# Reading a nanobody's interface with a bacterial BFN domain

Our starting design was a nanobody of 119 residues, seated with all three CDR loops against a bacterial BFN domain-containing protein. All the structures and changes in binding that follow came from computation, and none was measured.

The target: MVKRVIEVKVLGFARDKERDAPILLLEEEGEARRVLPIWIGEYEADAIIRGLNNLPYPRPLTHELIVSIIKGLGFELMKVEVTKLVNGTYYANIVLRKDNTIYEIDSRPSDAIALASIVKAPIYVSEDVMESSSIKIDIEENREMDVRKYLRNVNPEDFGETEL

The starting nanobody: EVQLVESGGGLVQPGGSLTLSCAASGSNFGYYRFAWYRQAPGKKRELVAGINVANRTKYMDSVKGRFTISRDNAKNSVYLQMNSLRAEDTAVYYCAARDERDWDEPDYWGQGTLVTVSS

Numbering is sequential along each chain and follows no antibody scheme. The nanobody's CDR1 lay against the target helix bearing Asp46, Ile49 and Asn53. CDR2 ran along the target strand from Val10 to Phe13, and CDR3 reached toward target Arg15, Lys17 and Arg148. Each new design added one mutation to the running best.

## p.Lys58Asn

The p.Lys58Asn variant was predicted to engage the target more strongly than the starting design did. In CDR2, Lys58 had only grazed target Glu141 and Asn142, whereas the asparagine settled against Asn142. A short, neutral amide may have fitted this target loop better than a long, flexible lysine. This design became the running best.

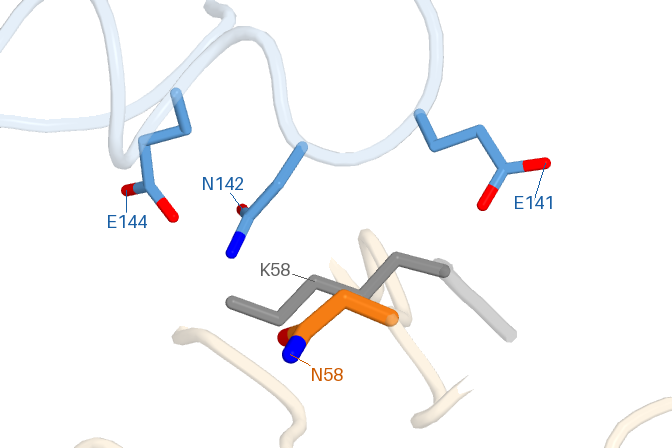
The p.Lys58Asn site near target Glu141, Asn142 and Glu144, with the old side chain in gray, the new one in orange and target residues in blue. In every panel, a dashed line is a polar contact in that particular model; the text counts only contacts that most of the models share.

## p.Asn52Leu

Predicted binding after p.Asn52Leu was far worse than that of the running best. Asn52, in CDR2, had hydrogen-bonded to the backbone of target Leu11 and to target Glu144, against which it also rested. Leucine is similar in size, but its side chain cannot form hydrogen bonds. Their loss was a plausible cause, although the variant could not be placed reliably on the target. Asn52 stayed.

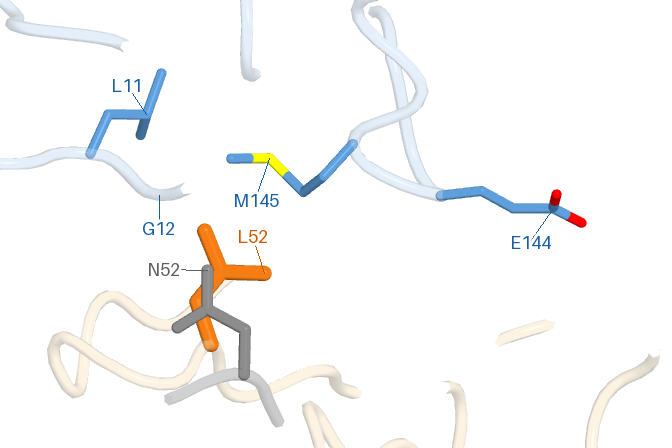
The p.Asn52Leu site with target Leu11, Gly12, Glu144 and Met145.

## p.Arg56Ala

The mutation p.Arg56Ala was predicted to disfavor complex formation. From CDR2, Arg56 had hydrogen-bonded to the target's Val10 backbone, lain against its Leu11 and formed a salt bridge with its Glu27. Alanine, short and uncharged, kept no lasting contact with the target, which probably accounted for the decline. The mutation was set aside.

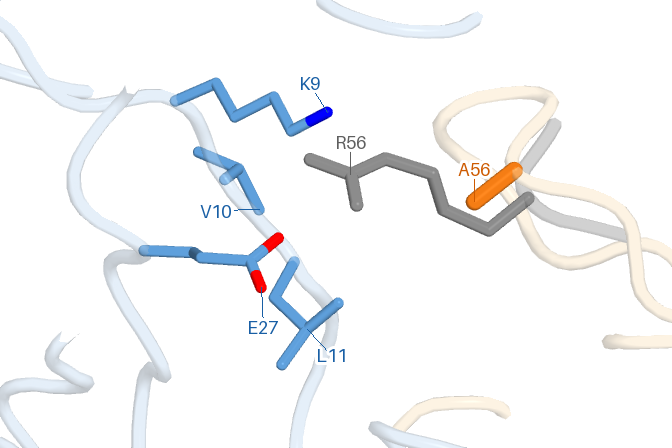
The p.Arg56Ala site with target Lys9, Val10, Leu11 and Glu27.

## p.Val53Leu

After p.Val53Leu, the nanobody showed a large loss in predicted affinity relative to the running best. Val53 of CDR2 had nestled against target Phe13 and Ile49, between strand and helix, while its backbone hydrogen-bonded to target Asn53. The leucine variant gave no dependable model of the complex. Both side chains are hydrophobic, so I would suspect shape: leucine reaches farther and branches later. Valine was retained.

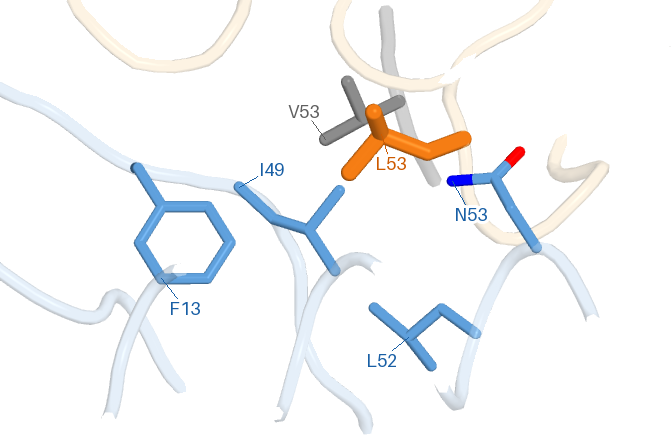
The p.Val53Leu site with target Phe13, Ile49, Leu52 and Asn53.

## p.Arg56Met

The p.Arg56Met variant's modelled engagement with the target faded sharply. Methionine still lay against target Leu11, but the hydrogen bond to target Val10 and the salt bridge to target Glu27 were gone. Nearby, nanobody Val53 also lost its contact with target Phe13. A long nonpolar chain apparently could not stand in for arginine's charged tip, and the running best was unchanged.

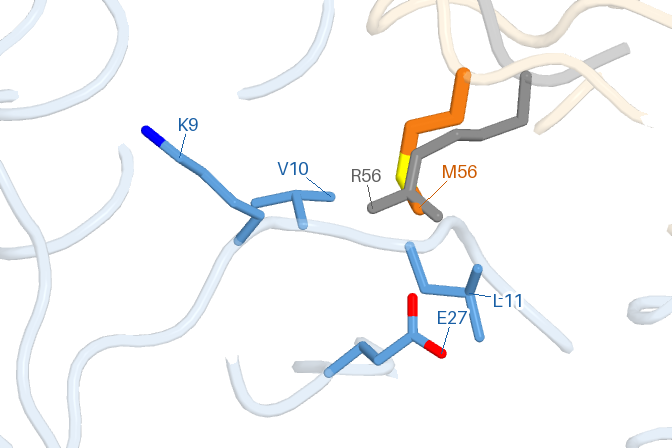
The p.Arg56Met site with target Lys9, Val10, Leu11 and Glu27.

## p.Arg56Val

With p.Arg56Val, computed binding was worse than that of the running best. Valine found no stable partner, and nanobody Val53 lost its hold on target Phe13 and Asn53. CDR3 rearranged its contacts too: Arg101 gained a salt bridge to target Glu42 and touched target Ala45, while Asp102 replaced Trp103 against target Arg15. Those gains seemingly did not make up for the losses in CDR2, so arginine stayed.

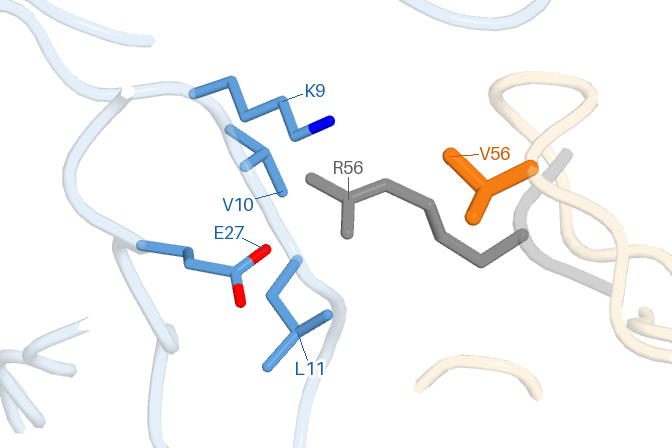
The p.Arg56Val site with target Lys9, Val10, Leu11 and Glu27.

## p.Arg33Asp

The charge reversal p.Arg33Asp was predicted to favor complex formation. This CDR1 position faced opposite charges on one target helix. Arginine had formed a salt bridge with target Glu144 while sitting close to the positive target Arg148. Aspartate inverted the arrangement, pairing with Arg148 and sitting close to the negative Glu144.

That exchange alone did not explain the gain. The nanobody also shifted on the target, and its Arg101 acquired a salt bridge to target Glu42, though it came near the like charge of target Arg15. The new seating may have contributed. This design, carrying Asn58 and Asp33, became the running best.

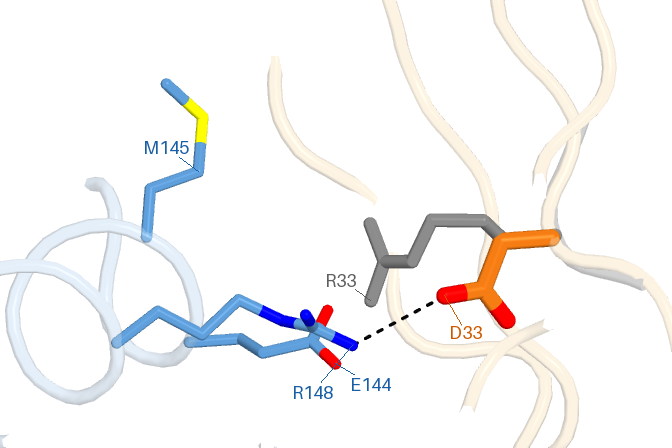
The p.Arg33Asp site with target Glu144, Met145 and Arg148.

## p.Ala54Asp

After p.Ala54Asp, predicted affinity fell far below that of the running best. The methyl group of Ala54, in CDR2, had rested on target Val10. With aspartate there, no trustworthy placement emerged. A carboxylate is costly to bury against a hydrophobic residue, and its extra size may also have mattered. Alanine was kept.

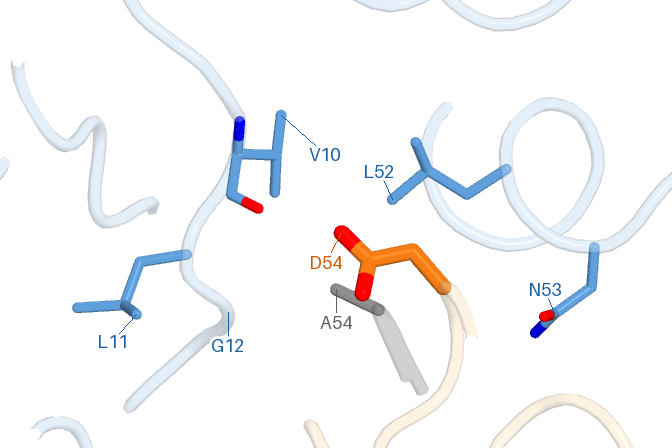
The p.Ala54Asp site with target Val10, Leu11, Gly12, Leu52 and Asn53.

## p.Glu105Asp

The p.Glu105Asp variant's engagement with the target was predicted to remain about steady. Neither acid at this CDR3 position made a persistent contact. Elsewhere, the backbone of nanobody Tyr59 gained a hydrogen bond to target Asn142, and nanobody Arg101 no longer sat close to the charge of target Arg15, with little apparent net effect. The mutation was not carried forward.

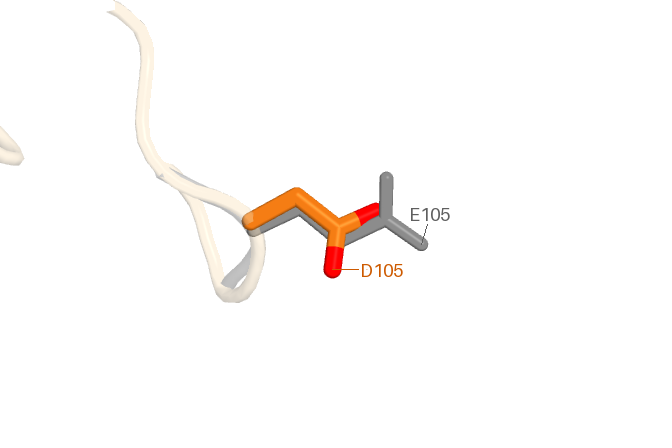
The p.Glu105Asp site, with no target residue near enough to be drawn.

## p.Arg56Gly

Modelled binding after p.Arg56Gly was worse than that of the running best. Having no side chain, glycine relieved the like-charge approach to the target's own Arg33, but it gave up the contacts with target Val10, Leu11 and Glu27.

In CDR3, Glu100 gained a hydrogen bond to the target's Phe13 backbone and a salt bridge to its Arg148, while nearing its negative Glu144. Nanobody Arg101 lost its bridge to target Glu42. On balance, the contacts of Arg56 again seemed hard to replace, and it stayed.

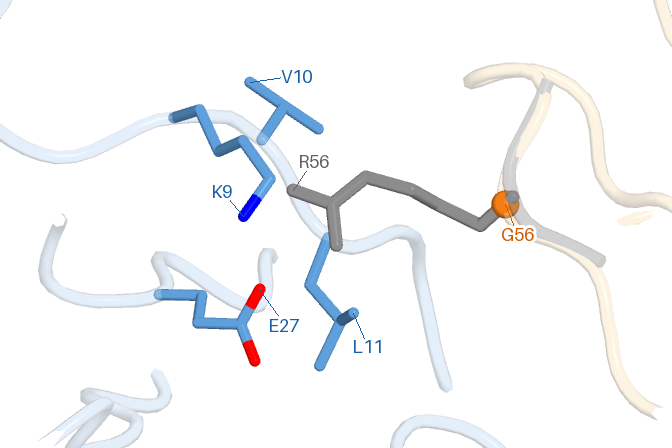
The p.Arg56Gly site with target Lys9, Val10, Leu11 and Glu27.

## p.Ala54Met

The mutation p.Ala54Met was predicted to disfavor complex formation strongly. Alanine had sat against target Val10, whereas the methionine variant could not be positioned with any certainty. Methionine is hydrophobic, yet it fared much as aspartate had, which suggested that lack of room was the shared problem. Ala54 remained.

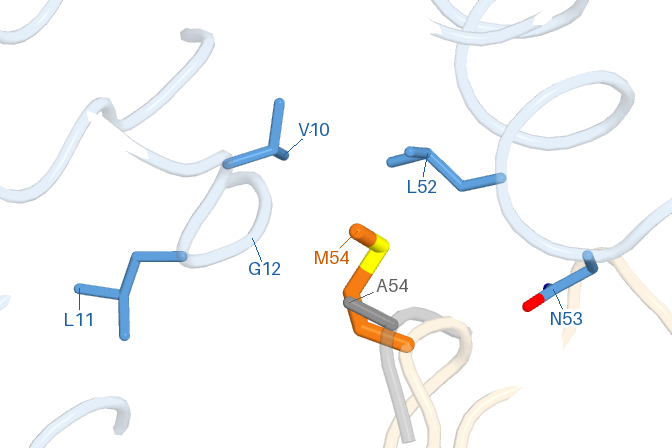
The p.Ala54Met site with target Val10, Leu11, Gly12, Leu52 and Asn53.

## p.Asp102Ile

After p.Asp102Ile, the nanobody's expected affinity roughly matched that of the running best. Asp102, in CDR3, had merely brushed target Arg15, and isoleucine did the same, so the acid was probably contributing little. Its neighbor Arg101 lost both an attraction to target Glu42 and a repulsion from target Arg15, which may have offset each other. The running best stood.

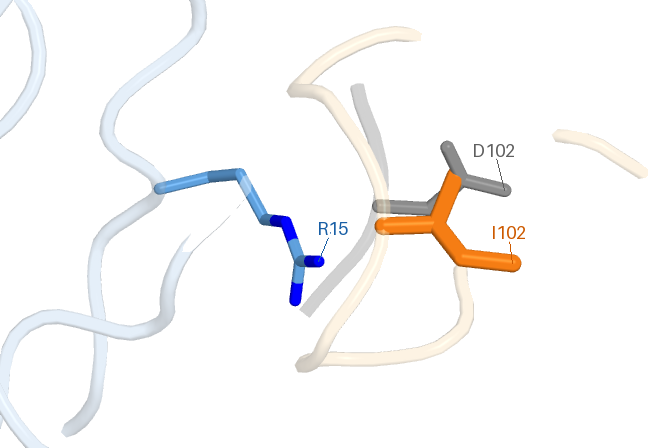
The p.Asp102Ile site with target Arg15.

## p.Asp102Asn

The p.Asp102Asn variant's computed engagement with the target was essentially unchanged. Asparagine gave up even the glancing contact with target Arg15, and nanobody Arg101 lost its salt bridge to target Asp46 at no evident cost. An acid, an amide and a hydrophobic side chain had thus all fared alike here. Asp102 was left in place.

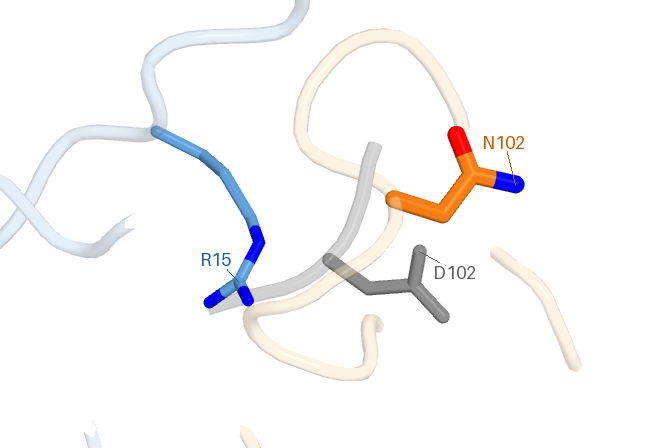
The p.Asp102Asn site with target Arg15.

## p.Asn52Trp

Binding after p.Asn52Trp was predicted to be far worse than that of the running best. Tryptophan still leaned on target Glu144 but no longer hydrogen-bonded to it or to the target's Leu11 backbone. Although nanobody Asn58 gained a hydrogen bond to target Asn142, nanobody Arg56 and Arg101 lost theirs to target Val10 and Arg15, respectively, and nanobody Tyr31 parted from target Arg50.

Together with the leucine result, this pointed to a need for asparagine's hydrogen bonds, with the ring's bulk perhaps adding to the disruption. The mutation was dropped.

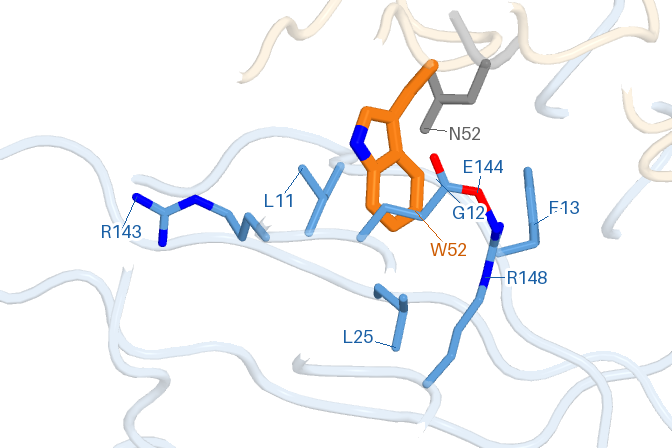
The p.Asn52Trp site with target residues including Leu11, Phe13, Glu144 and Arg148.

## p.Glu100Trp

The mutation p.Glu100Trp was predicted to favor complex formation. Glu100, in CDR3, had held a charged side chain against the hydrophobic target residues Phe13 and Ile49. Tryptophan kept those contacts and extended to target Pro22, Glu42 and Ala45. Its broad ring probably filled this largely nonpolar space better, while removing a negative charge from beside an acidic stretch of helix.

New hydrogen bonds also linked nanobody Tyr31 to target Asp46, nanobody Asn55 to target Asn53, and the nanobody's Asp102 backbone to target Arg148. Meanwhile, Tyr31 left target Arg50, and nanobody Arg101 lost its salt bridge to target Asp46 along with its repulsion from target Arg15. This design became the running best.

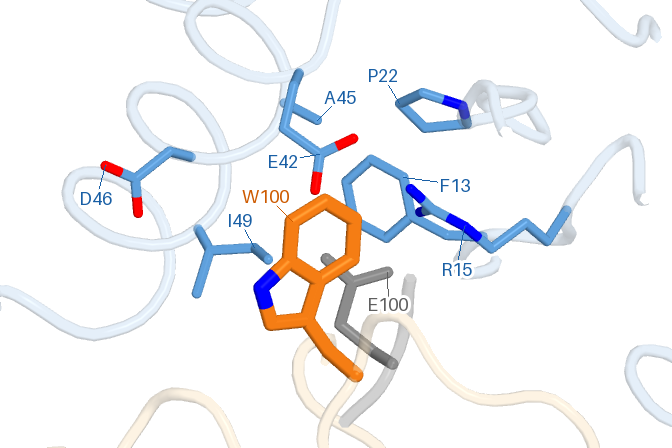
The p.Glu100Trp site with target residues including Phe13, Pro22, Glu42, Ala45 and Ile49.

## p.Arg33Asp, p.Lys58Asn and p.Glu100Trp together

The best design overall carried these three mutations. Its interface was modelled with confidence, and its predicted binding was far better than that of the starting design.

Its sequence: EVQLVESGGGLVQPGGSLTLSCAASGSNFGYYDFAWYRQAPGKKRELVAGINVANRTNYMDSVKGRFTISRDNAKNSVYLQMNSLRAEDTAVYYCAARDWRDWDEPDYWGQGTLVTVSS

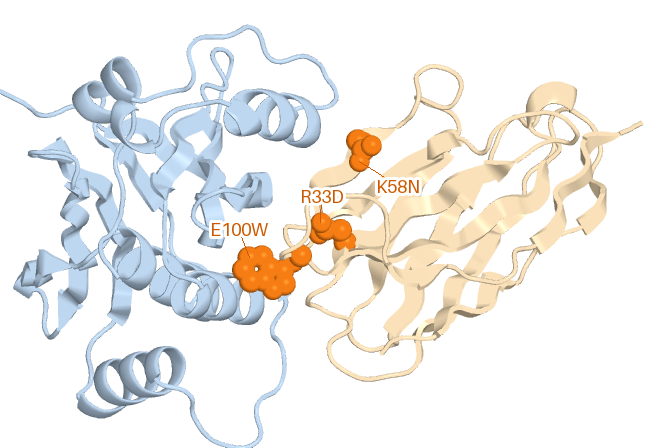
The whole final complex, with the target in pale blue, the nanobody in pale orange and its Asp33, Asn58 and Trp100 side chains as orange spheres.

So what did this target want from a binder? The predictions favored a closely fitted CDR2: a compact, hydrogen-bonding asparagine at 52, small hydrophobic side chains in Val53 and Ala54, and an arginine at 56 reaching both the target's Val10 backbone and its Glu27. Around that core, they favored a short amide at 58 against target Asn142, an acid at 33 facing target Arg148, and a large aromatic ring at 100 against target Phe13, Pro22 and Ile49.

Nanobody positions 102 and 105 tolerated the mutations tried but offered no predicted gain. The changes to avoid, by these predictions, were adding bulk at 53 or 54 and giving up the polar contacts of Asn52 or Arg56, even for a side chain that still touched the target.